# Substitutions in a minibinder against a Ysc84 actin-binding domain-containing protein

The binder covers a surface of mostly small and nonpolar strand and loop residues, bordered by charged side chains, on a Ysc84 actin-binding domain-containing protein from Verrucomicrobiota. All structures and binding outcomes here are computational estimates, and none has been measured.

Target sequence, possibly one domain of the protein: MRARYAGAVLGGILLGSAFWAGTARAWDLQRSVEQSAEIIRRFKSLPEGGIPEAVFQDSKGLALLTVIKAGFLVSARGGRGLVVAKTGKGWSGPSAIATGGLGFGLQIGAEVTEFVLVLNTPEAVQAFARGGNVTLGADISAAAGPVGRTAEGAVTPFAAVYTYSRSQGLFGGLSLEGTVIAEAPETNREYYGREVNPEDILAGKIRPPEKEKILAEALERPYRKSGSKEKSAETGEAPDGNSGTPPTGE

Starting binder: SERARRPARVLLALALILFPAMMKLLDDYERDVANVDGGDDDEIDADRSKLVSNLMKLAKKRDYYQRKALAAKSDEEAAKVTEDFAESLEN

In silico complex, binder last:
């Protein structure tokens, strides 16, 4: 019995190693691709809580993760997704990423959170490209991103990474600051059909499978032009646009 | 001391046992969302609510076994409770 309990503690260390292997174990990256396309579409369409167009257009890349958390006192968290980078020829294919760890909470609970990490600088993209692990808030600066349609993608962003999130659950929100995000090389190998590394993927040197196009299309879709009360009321002049378009998205 | 360390070991072990079950639920959710044609926001929101509900059921089950393991009078009893939790997740 004590040997089994000591084995359970050592098994916990081995499960920690298997945890990393498990988060690096191949999953179907196409599911992350399809989920990411939906997340991007949603965050582009939100009138006040989404990613401002200027922030998105000035980005150098995006990381998208779905993260879950459950437990009490010492809780478990895990998540997976992908990162893409903007290149001179368009968006790169996705590179698989995963996260996991422990958390603390004084209430029993469960939560799921979708994250969009806007990578504002080439250095932020490089943190994901060089492989291994990235710790938000330690290796690269991170902050909640600006919201609202008038937000400028500033010449000098106030953090290397802007975070946008949407949560559901009984907790008060999940933060990725201090969280380790790791590459998933076997997931990438299965998706691309050969050995690849994140640096080549994010540089745009690796052509993704054709089925990835759903994400590429979501990334390239223009933001909906505002059909709100333009021109005829706001400026007092007859502007160049049609005022009959509803203010809600089209 | 050994007594001071048992609660921490129990909490850690239960969290590590919980993790694979949580990841299976995430996998199921991602599969369900991939099957929603046209990206219907209401259907995706419903799938996410189901994921949260299932995660909460796991958290409550862990809490039940956690209370028993922390009340255990010996390391052997705590280990048995921890094994019972792991077995309960195999269904």
């Amino acid at each position: 019995m004590r040997a089994r309990y000591a084995g359970a503690v050592l098994g916990g260390i081995l499960l920690g190693s298997a945890f990393w292997a498990g988060t690096a174990r191949a999953w179907d990256l196409q599911r992350s691709v399809e989920q990411s396309a939906e997340i991007i579409r949603r965050f582009k369409s939100l009138p006040e809580g989404g990613i401002p167009e200027a922030v998105f257009q000035d980005s150098k890349g995006l990381a998208l993760l779905t993260v879950i958390k459950a437990g009490f006192l010492v809780s478990a968290r895990g998540g997976r997704g992908l990162v893409v980078a903007k290149t001179g020829k368009g968006w790169s294919g996705p590179s698989a990423i995963a996260t996991g760890g422990l958390g603390f909470g004084l209430q029993i609970g469960a939560e799921v959170t979708e994250f969009v990490l806007v990578l504002n600088t080439p250095e932020a993209v490089q943190a994901f490209a060089r492989g291994g692990n990235v710790t938000l808030g330690a290796d690269i600066s991170a902050a909640a991103g600006p919201v609202g349609r008038t937000a400028e993608g500033a010449v000098t962003p106030f953090a290397a990474v802007y975070t946008y999130s949407r949560s559901q659950g009984l907790f008060g929100g999940l933060s990725l600051e201090g969280t380790v995000i790791a590459e998933a090389p076997e997931t990438n190998r299965e998706y691309y059909g050969r050995e690849v590394n994140p640096e080549d993927i994010l540089a745009g040197k690796i052509r993704p499978p054709e089925k990835e196009k759903i994400l590429a299309e979501a990334l390239e879709r223009p933001y909906r032009k505002s059909g709100s009360k333009e021109k005829s009321a706001e400026t007092g002049e007859a502007p160049d646009g049609n005022s009959g378009t509803p203010p809600t998205g089209e | 001391s050994e007594r001071a360390r048992r609660p921490a070991r129990v909490l850690l072990a239960l969290a590590l046992i919980l993790f694979p079950a949580m990841m299976k639920l995430l996998d199921d959710y991602e599969r369900d969302v991939a099957n929603v044609d046209g990206g219907d926001d209401d259907e995706i929101d419903a799938d996410r609510s189901k994921l949260v509900s299932n995660l909460m059921k796991l958290a409550k089950k862990r809490d039940y076994y956690q209370r028993k393991a922390l009340a255990a009078k010996s390391d052997e009893e705590a280990a048995k409770v921890t094994e019972d939790f792991a077995e309960s997740l195999e269904n």

The 91-residue binder meets this surface mainly through its first and second helices. Each variant is made from the current lead, initially the starting design, and compared with it. Substitutions always refer to the binder.

1. R31→Q + R48→D is predicted to bind much more weakly than the current lead and is dropped. In the second helix, R48 forms a salt bridge with target E114 and lies against V112 and Q168. Aspartate pairs with target R166 instead, but loses V112 and brings a negative charge near E114. In the first helix, Q31 only grazes target R31. The charge reversal is a plausible cause, though it is not tested alone.

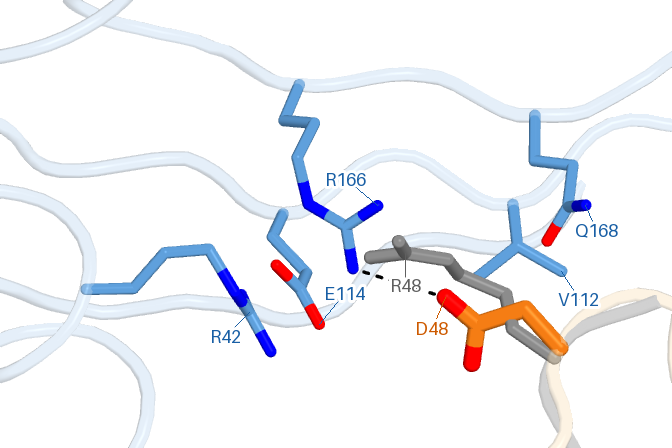
R48→D with target R42, V112, E114, R166 and Q168; in the close-ups the old side chain is gray, the new one orange and the target blue. In every panel, a dashed line is a polar contact in that particular model; the description keeps to bonds found in a majority of the models.

2. For I44→L + L55→P, the computed call is much worse, and the pair is discarded. No reliable bound arrangement emerges. In the lead's second helix, I44 rests against target E38, and L55 covers I68 and A70. Proline lacks a backbone amide hydrogen and probably disrupts the helix while removing that nonpolar cover.

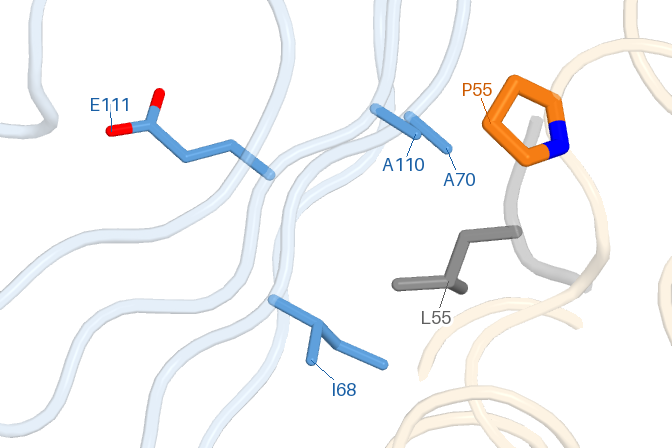
L55→P, overlaid on the earlier design's pose, with target I68, A70, A110 and E111.

3. By the model's reckoning, L26→F + A59→P is a far weaker binder, so the lead stands. In the first helix, F26 keeps leucine's contacts with target I68 and R80 and adds T66. P59 keeps target I108 and adds G71. However, binder L11, L18 and R48 lose their contacts with V74, A70 and V112, respectively. The larger ring or a proline distortion of the second helix may unsettle the fit.

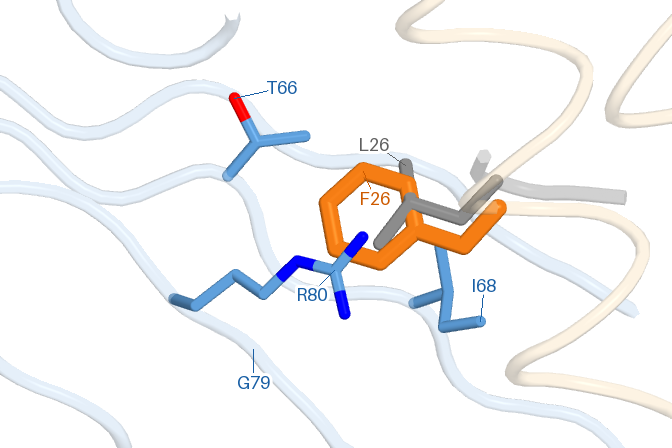
L26→F with target T66, I68, G79 and R80.

4. For L16→F + L26→K, predicted affinity falls sharply, and neither is kept. The model cannot place this variant with confidence. In the lead, first-helix L16 touches target G12, while L26 sits between I68 and R80. Lysine would put a positive charge beside a nonpolar residue and an arginine, a likely mismatch, although F16 may also contribute.

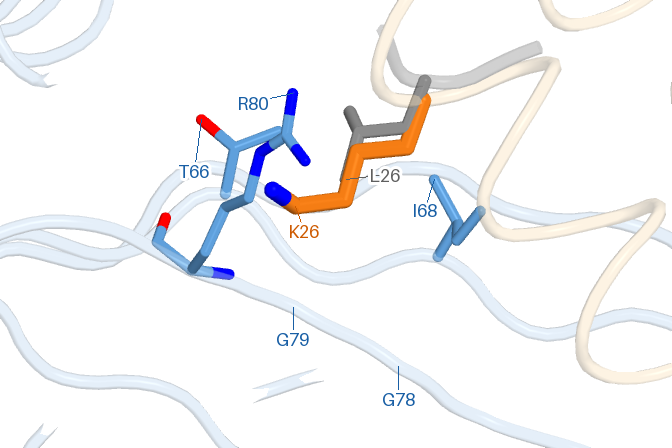
L26→K, overlaid on the earlier design's pose, with target T66, I68, G78, G79 and R80.

5. When M22→Q + D45→S is set against the lead, its modelled binding is far inferior, and it is rejected. M22, in the first helix, spreads across target I68, K69, A70 and A76. Glutamine hydrogen-bonds to the I68 backbone but otherwise retains only A76. In the second helix, serine gives up the salt bridge from D45 to target R166. The binder shifts, and its L11 leaves L73 and V74. The new hydrogen bond apparently cannot repay these losses.

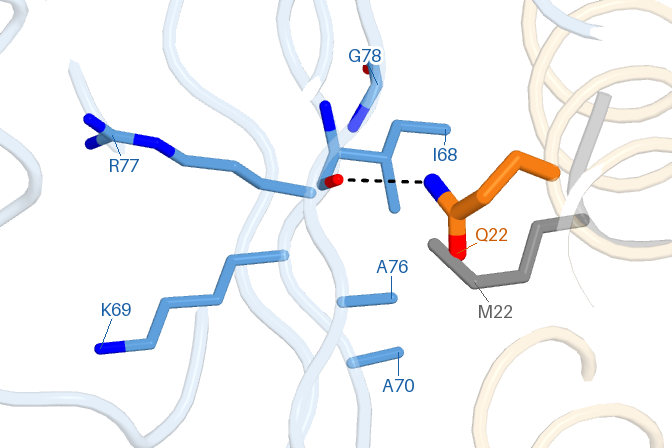
M22→Q with target I68, K69, A70, A76, R77 and G78.

6. Bearing P20→G + A34→S, the binder is predicted to bind more strongly and becomes the current lead. Both positions lie in the first helix. Position 20 has no consistent target contact before or after, and position 34 only brushes target R31 and E34. Binder M23 gains target T23, while L18 loses A70. These contacts do not explain the gain, though removing a proline may relieve strain in the helix.

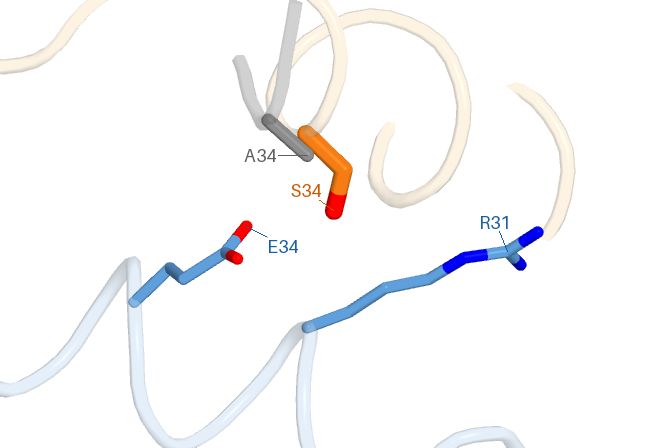
A34→S with target R31 and E34.

7. R31→K + L51→K is expected to bind much more weakly than the new lead and is dropped. K31 remains near the like charge of target R31 but no longer rests against it. In the second helix, L51 contacts target V112, whereas lysine finds no stable partner. The pose shifts, and binder F19 loses A76 and R77. A charged side chain probably suits the nonpolar V112 site poorly.

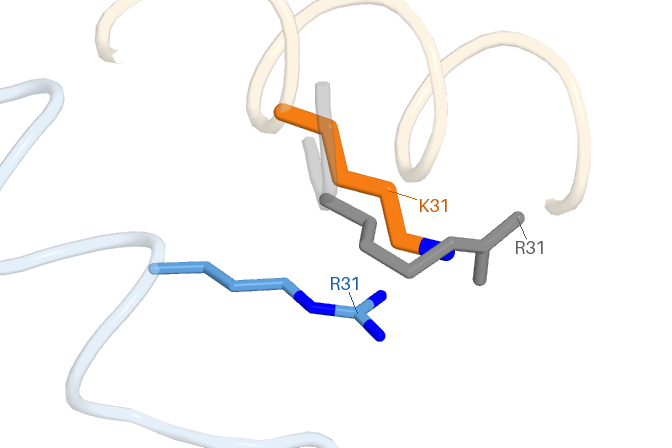
Binder R31→K with target R31.

8. For R31→K + V52→I, the computed call is no real difference, and the lead is retained. K31 here keeps its contact with target R31. In the second helix, isoleucine preserves valine's contact with target V112 and also reaches Q168 and G169, without evident benefit. Since lysine at 31 is tolerated here, L51→K is the likelier cause of the loss in variant 7.

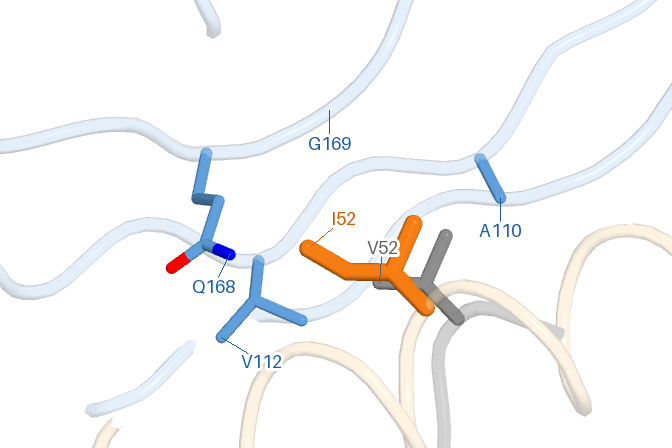
V52→I with target A110, V112, Q168 and G169.

9. By the model's reckoning, M22→Y + D63→F is a much weaker binder, and it is set aside. Tyrosine keeps target I68, A70 and A76 and hydrogen-bonds to the A70 backbone, but loses K69. In the second helix, position 63 moves from target I108 to F72 and L73. Binder F19 loses A76 and R77, suggesting that the rigid ring at 22 may fit less well than flexible methionine. F63 could share the blame.

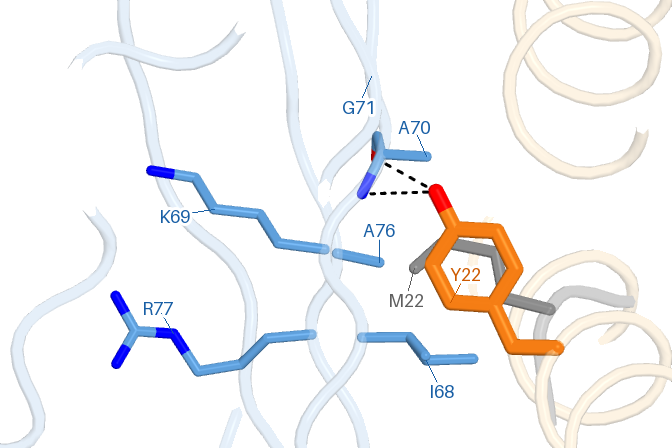
M22→Y with target I68, K69, A70, G71, A76 and R77.

10. For L11→R + L55→W, predicted affinity drops steeply, so the lead is unchanged. No dependable complex is obtained. In the lead, first-helix L11 lightly touches target V74, and L55 fits against I68 and A70. Arginine would bring charge to a nonpolar edge, and tryptophan may be too large for its site.

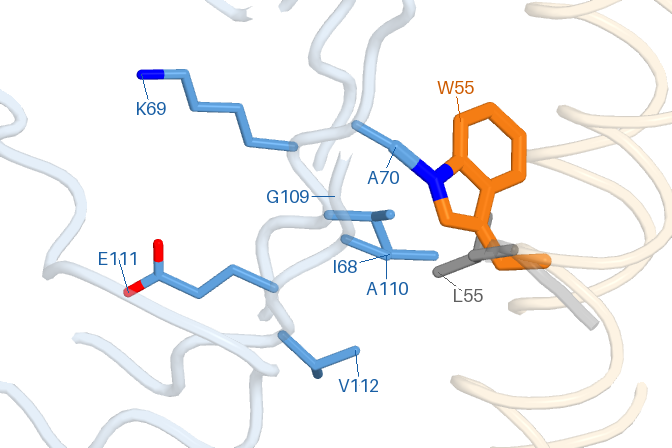
L55→W with target I68, K69, A70, G109, A110, E111 and V112.

11. Compared with the lead, E30→V + L55→M shows inferior modelled binding and is not kept. Valine abolishes the first-helix salt bridge from E30 to target R80 and touches target R31 and Q35 instead. Methionine keeps I68 but trades A70 for A110 and E111, and binder V52 loses V112. Either the missing charge pair or the altered packing could account for the decline.

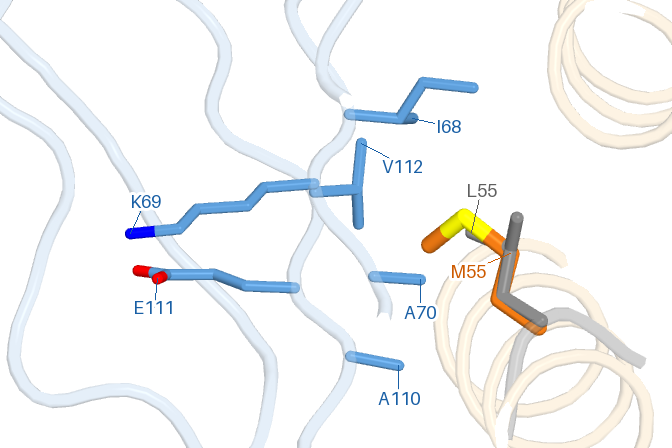
L55→M with target I68, K69, A70, A110, E111 and V112.

12. With L16→M + R62→Q, the binder is predicted to bind more strongly and becomes the current lead. L16 only skims target L15 and A18, whereas methionine settles against target F19. In the second helix, Q62 preserves arginine's hydrogen bonds to the backbone of target F72 and V74, without the charge. Binder Q66 gains a hydrogen bond to the F72 backbone and contact with L73, and binder A15 reaches L102. The shorter, neutral side chain may let this nonpolar loop sit closer, but the two substitutions cannot be credited separately.

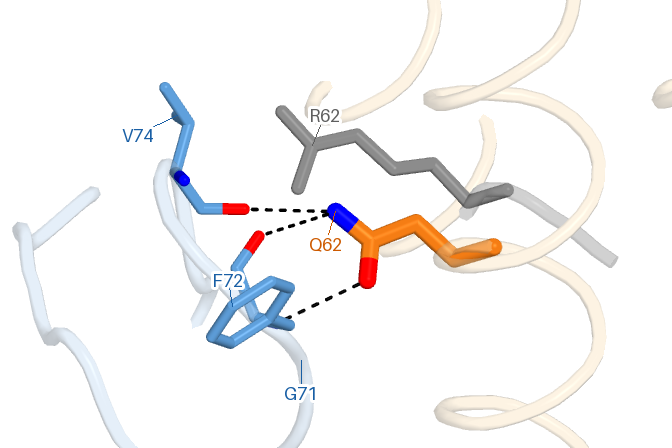
R62→Q with target G71, F72 and V74.

13. D63→S + K68→R is expected to bind about as strongly as the lead and is not adopted. Serine touches target F72, as aspartate does in this lead, so the negative charge appears dispensable. Position 68, also in the second helix, has no lasting target contact with either side chain.

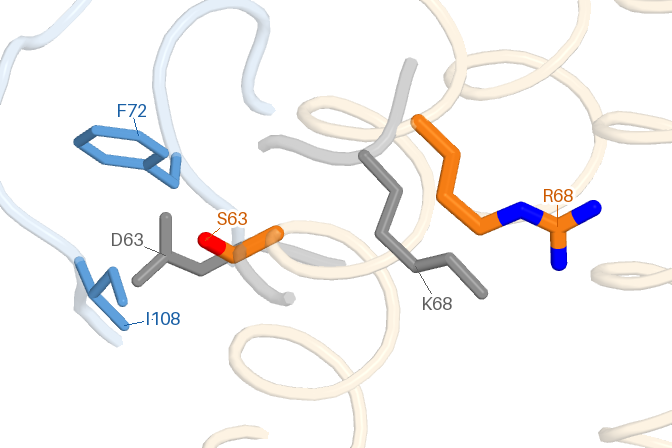
D63→S + K68→R with target F72 and I108.

14. For M22→R + L70→I, the computed call is much worse, and the pair is rejected. Arginine hydrogen-bonds to the target A70 backbone and keeps A70 and A76, but loses I68, K69 and R77. Binder L11, A15 and L18 also lose contacts. Second-helix L70 only grazes target L73, so its replacement probably matters less. As with glutamine and tyrosine, a backbone hydrogen bond at 22 seems a poor exchange for methionine's broad coverage.

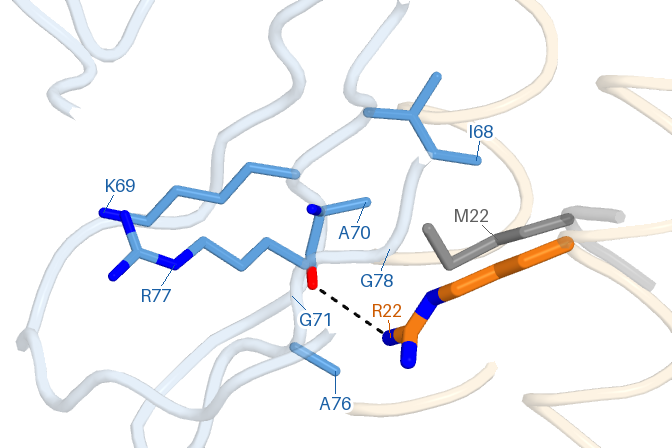
M22→R with target I68, K69, A70, G71, A76, R77 and G78.

15. By the model's reckoning, L26→M + S34→A is about as good a binder as the lead, which stays. M26 keeps target I68 and exchanges R80 for T66, while binder M23 picks up R80. Alanine removes the hydrogen bond that S34 makes to target E34 in this lead. That bond therefore seems nonessential, unless M26 compensates for it.

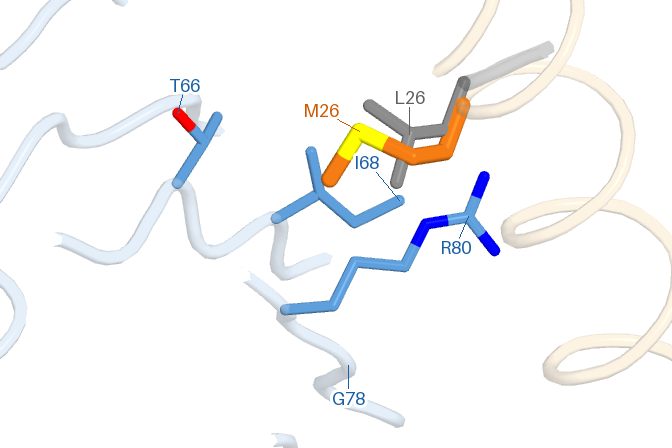
L26→M with target T66, I68, G78 and R80.

16. For D41→H + S49→F, predicted affinity stays about level, and neither is carried forward. In the second helix, D41 forms a salt bridge with target R42 but lies near the like-charged E38. Histidine hydrogen-bonds to both. Phenylalanine loses the hydrogen bond from S49 to target Q168. The changes may offset each other, or both may matter little.

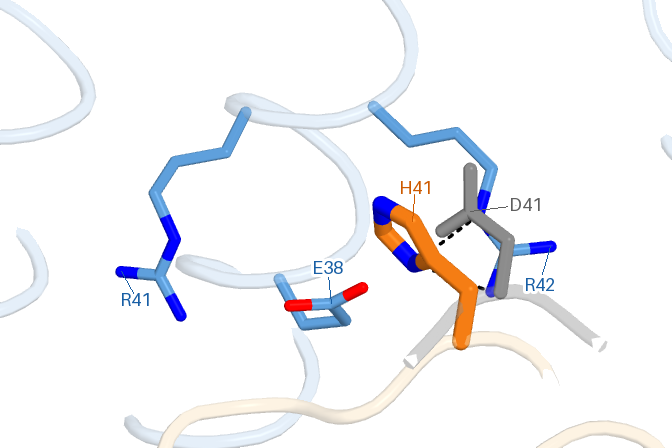
D41→H with target E38, R41 and R42.

The best design overall is variant 12, which carries L16→M + P20→G + A34→S + R62→Q. It is predicted to bind more strongly than the starting design, with a confidently modelled interface.

Final binder: SERARRPARVLLALAMILFGAMMKLLDDYERDVSNVDGGDDDEIDADRSKLVSNLMKLAKKQDYYQRKALAAKSDEEAAKVTEDFAESLEN

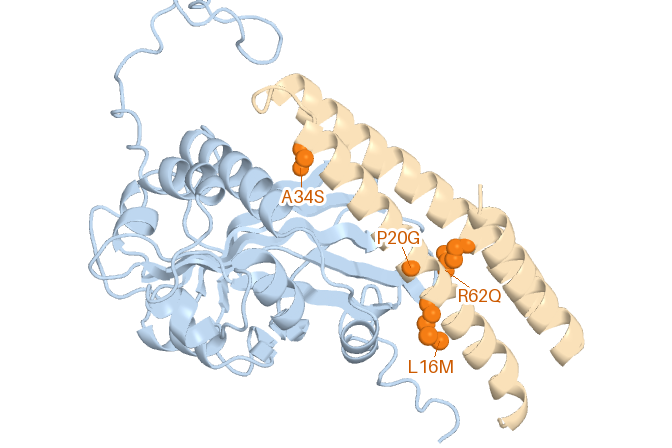
The whole final complex, with the target pale blue, the binder pale orange and side chains that differ from the start as orange spheres.

Because substitutions come in pairs, preferences at single positions remain inferences. The predictions favor a core of medium-sized nonpolar side chains: binder M22 across target I68, A70 and A76, leucine or methionine at 26 and leucine at 55 against I68, and L51 with valine or isoleucine at 52 over V112. Around this core, they favor keeping binder E30 paired with target R80 and binder R48 with E114. They also favor M16 against target F19 together with neutral Q62 bonded to the F72 and V74 backbone. Binder positions 34, 41, 49, 63 and 68 appear to tolerate some change. The predictions argue against prolines within the contacting helices, against charged or bulky aromatic residues in the core, and against trading broad nonpolar contact for a backbone hydrogen bond.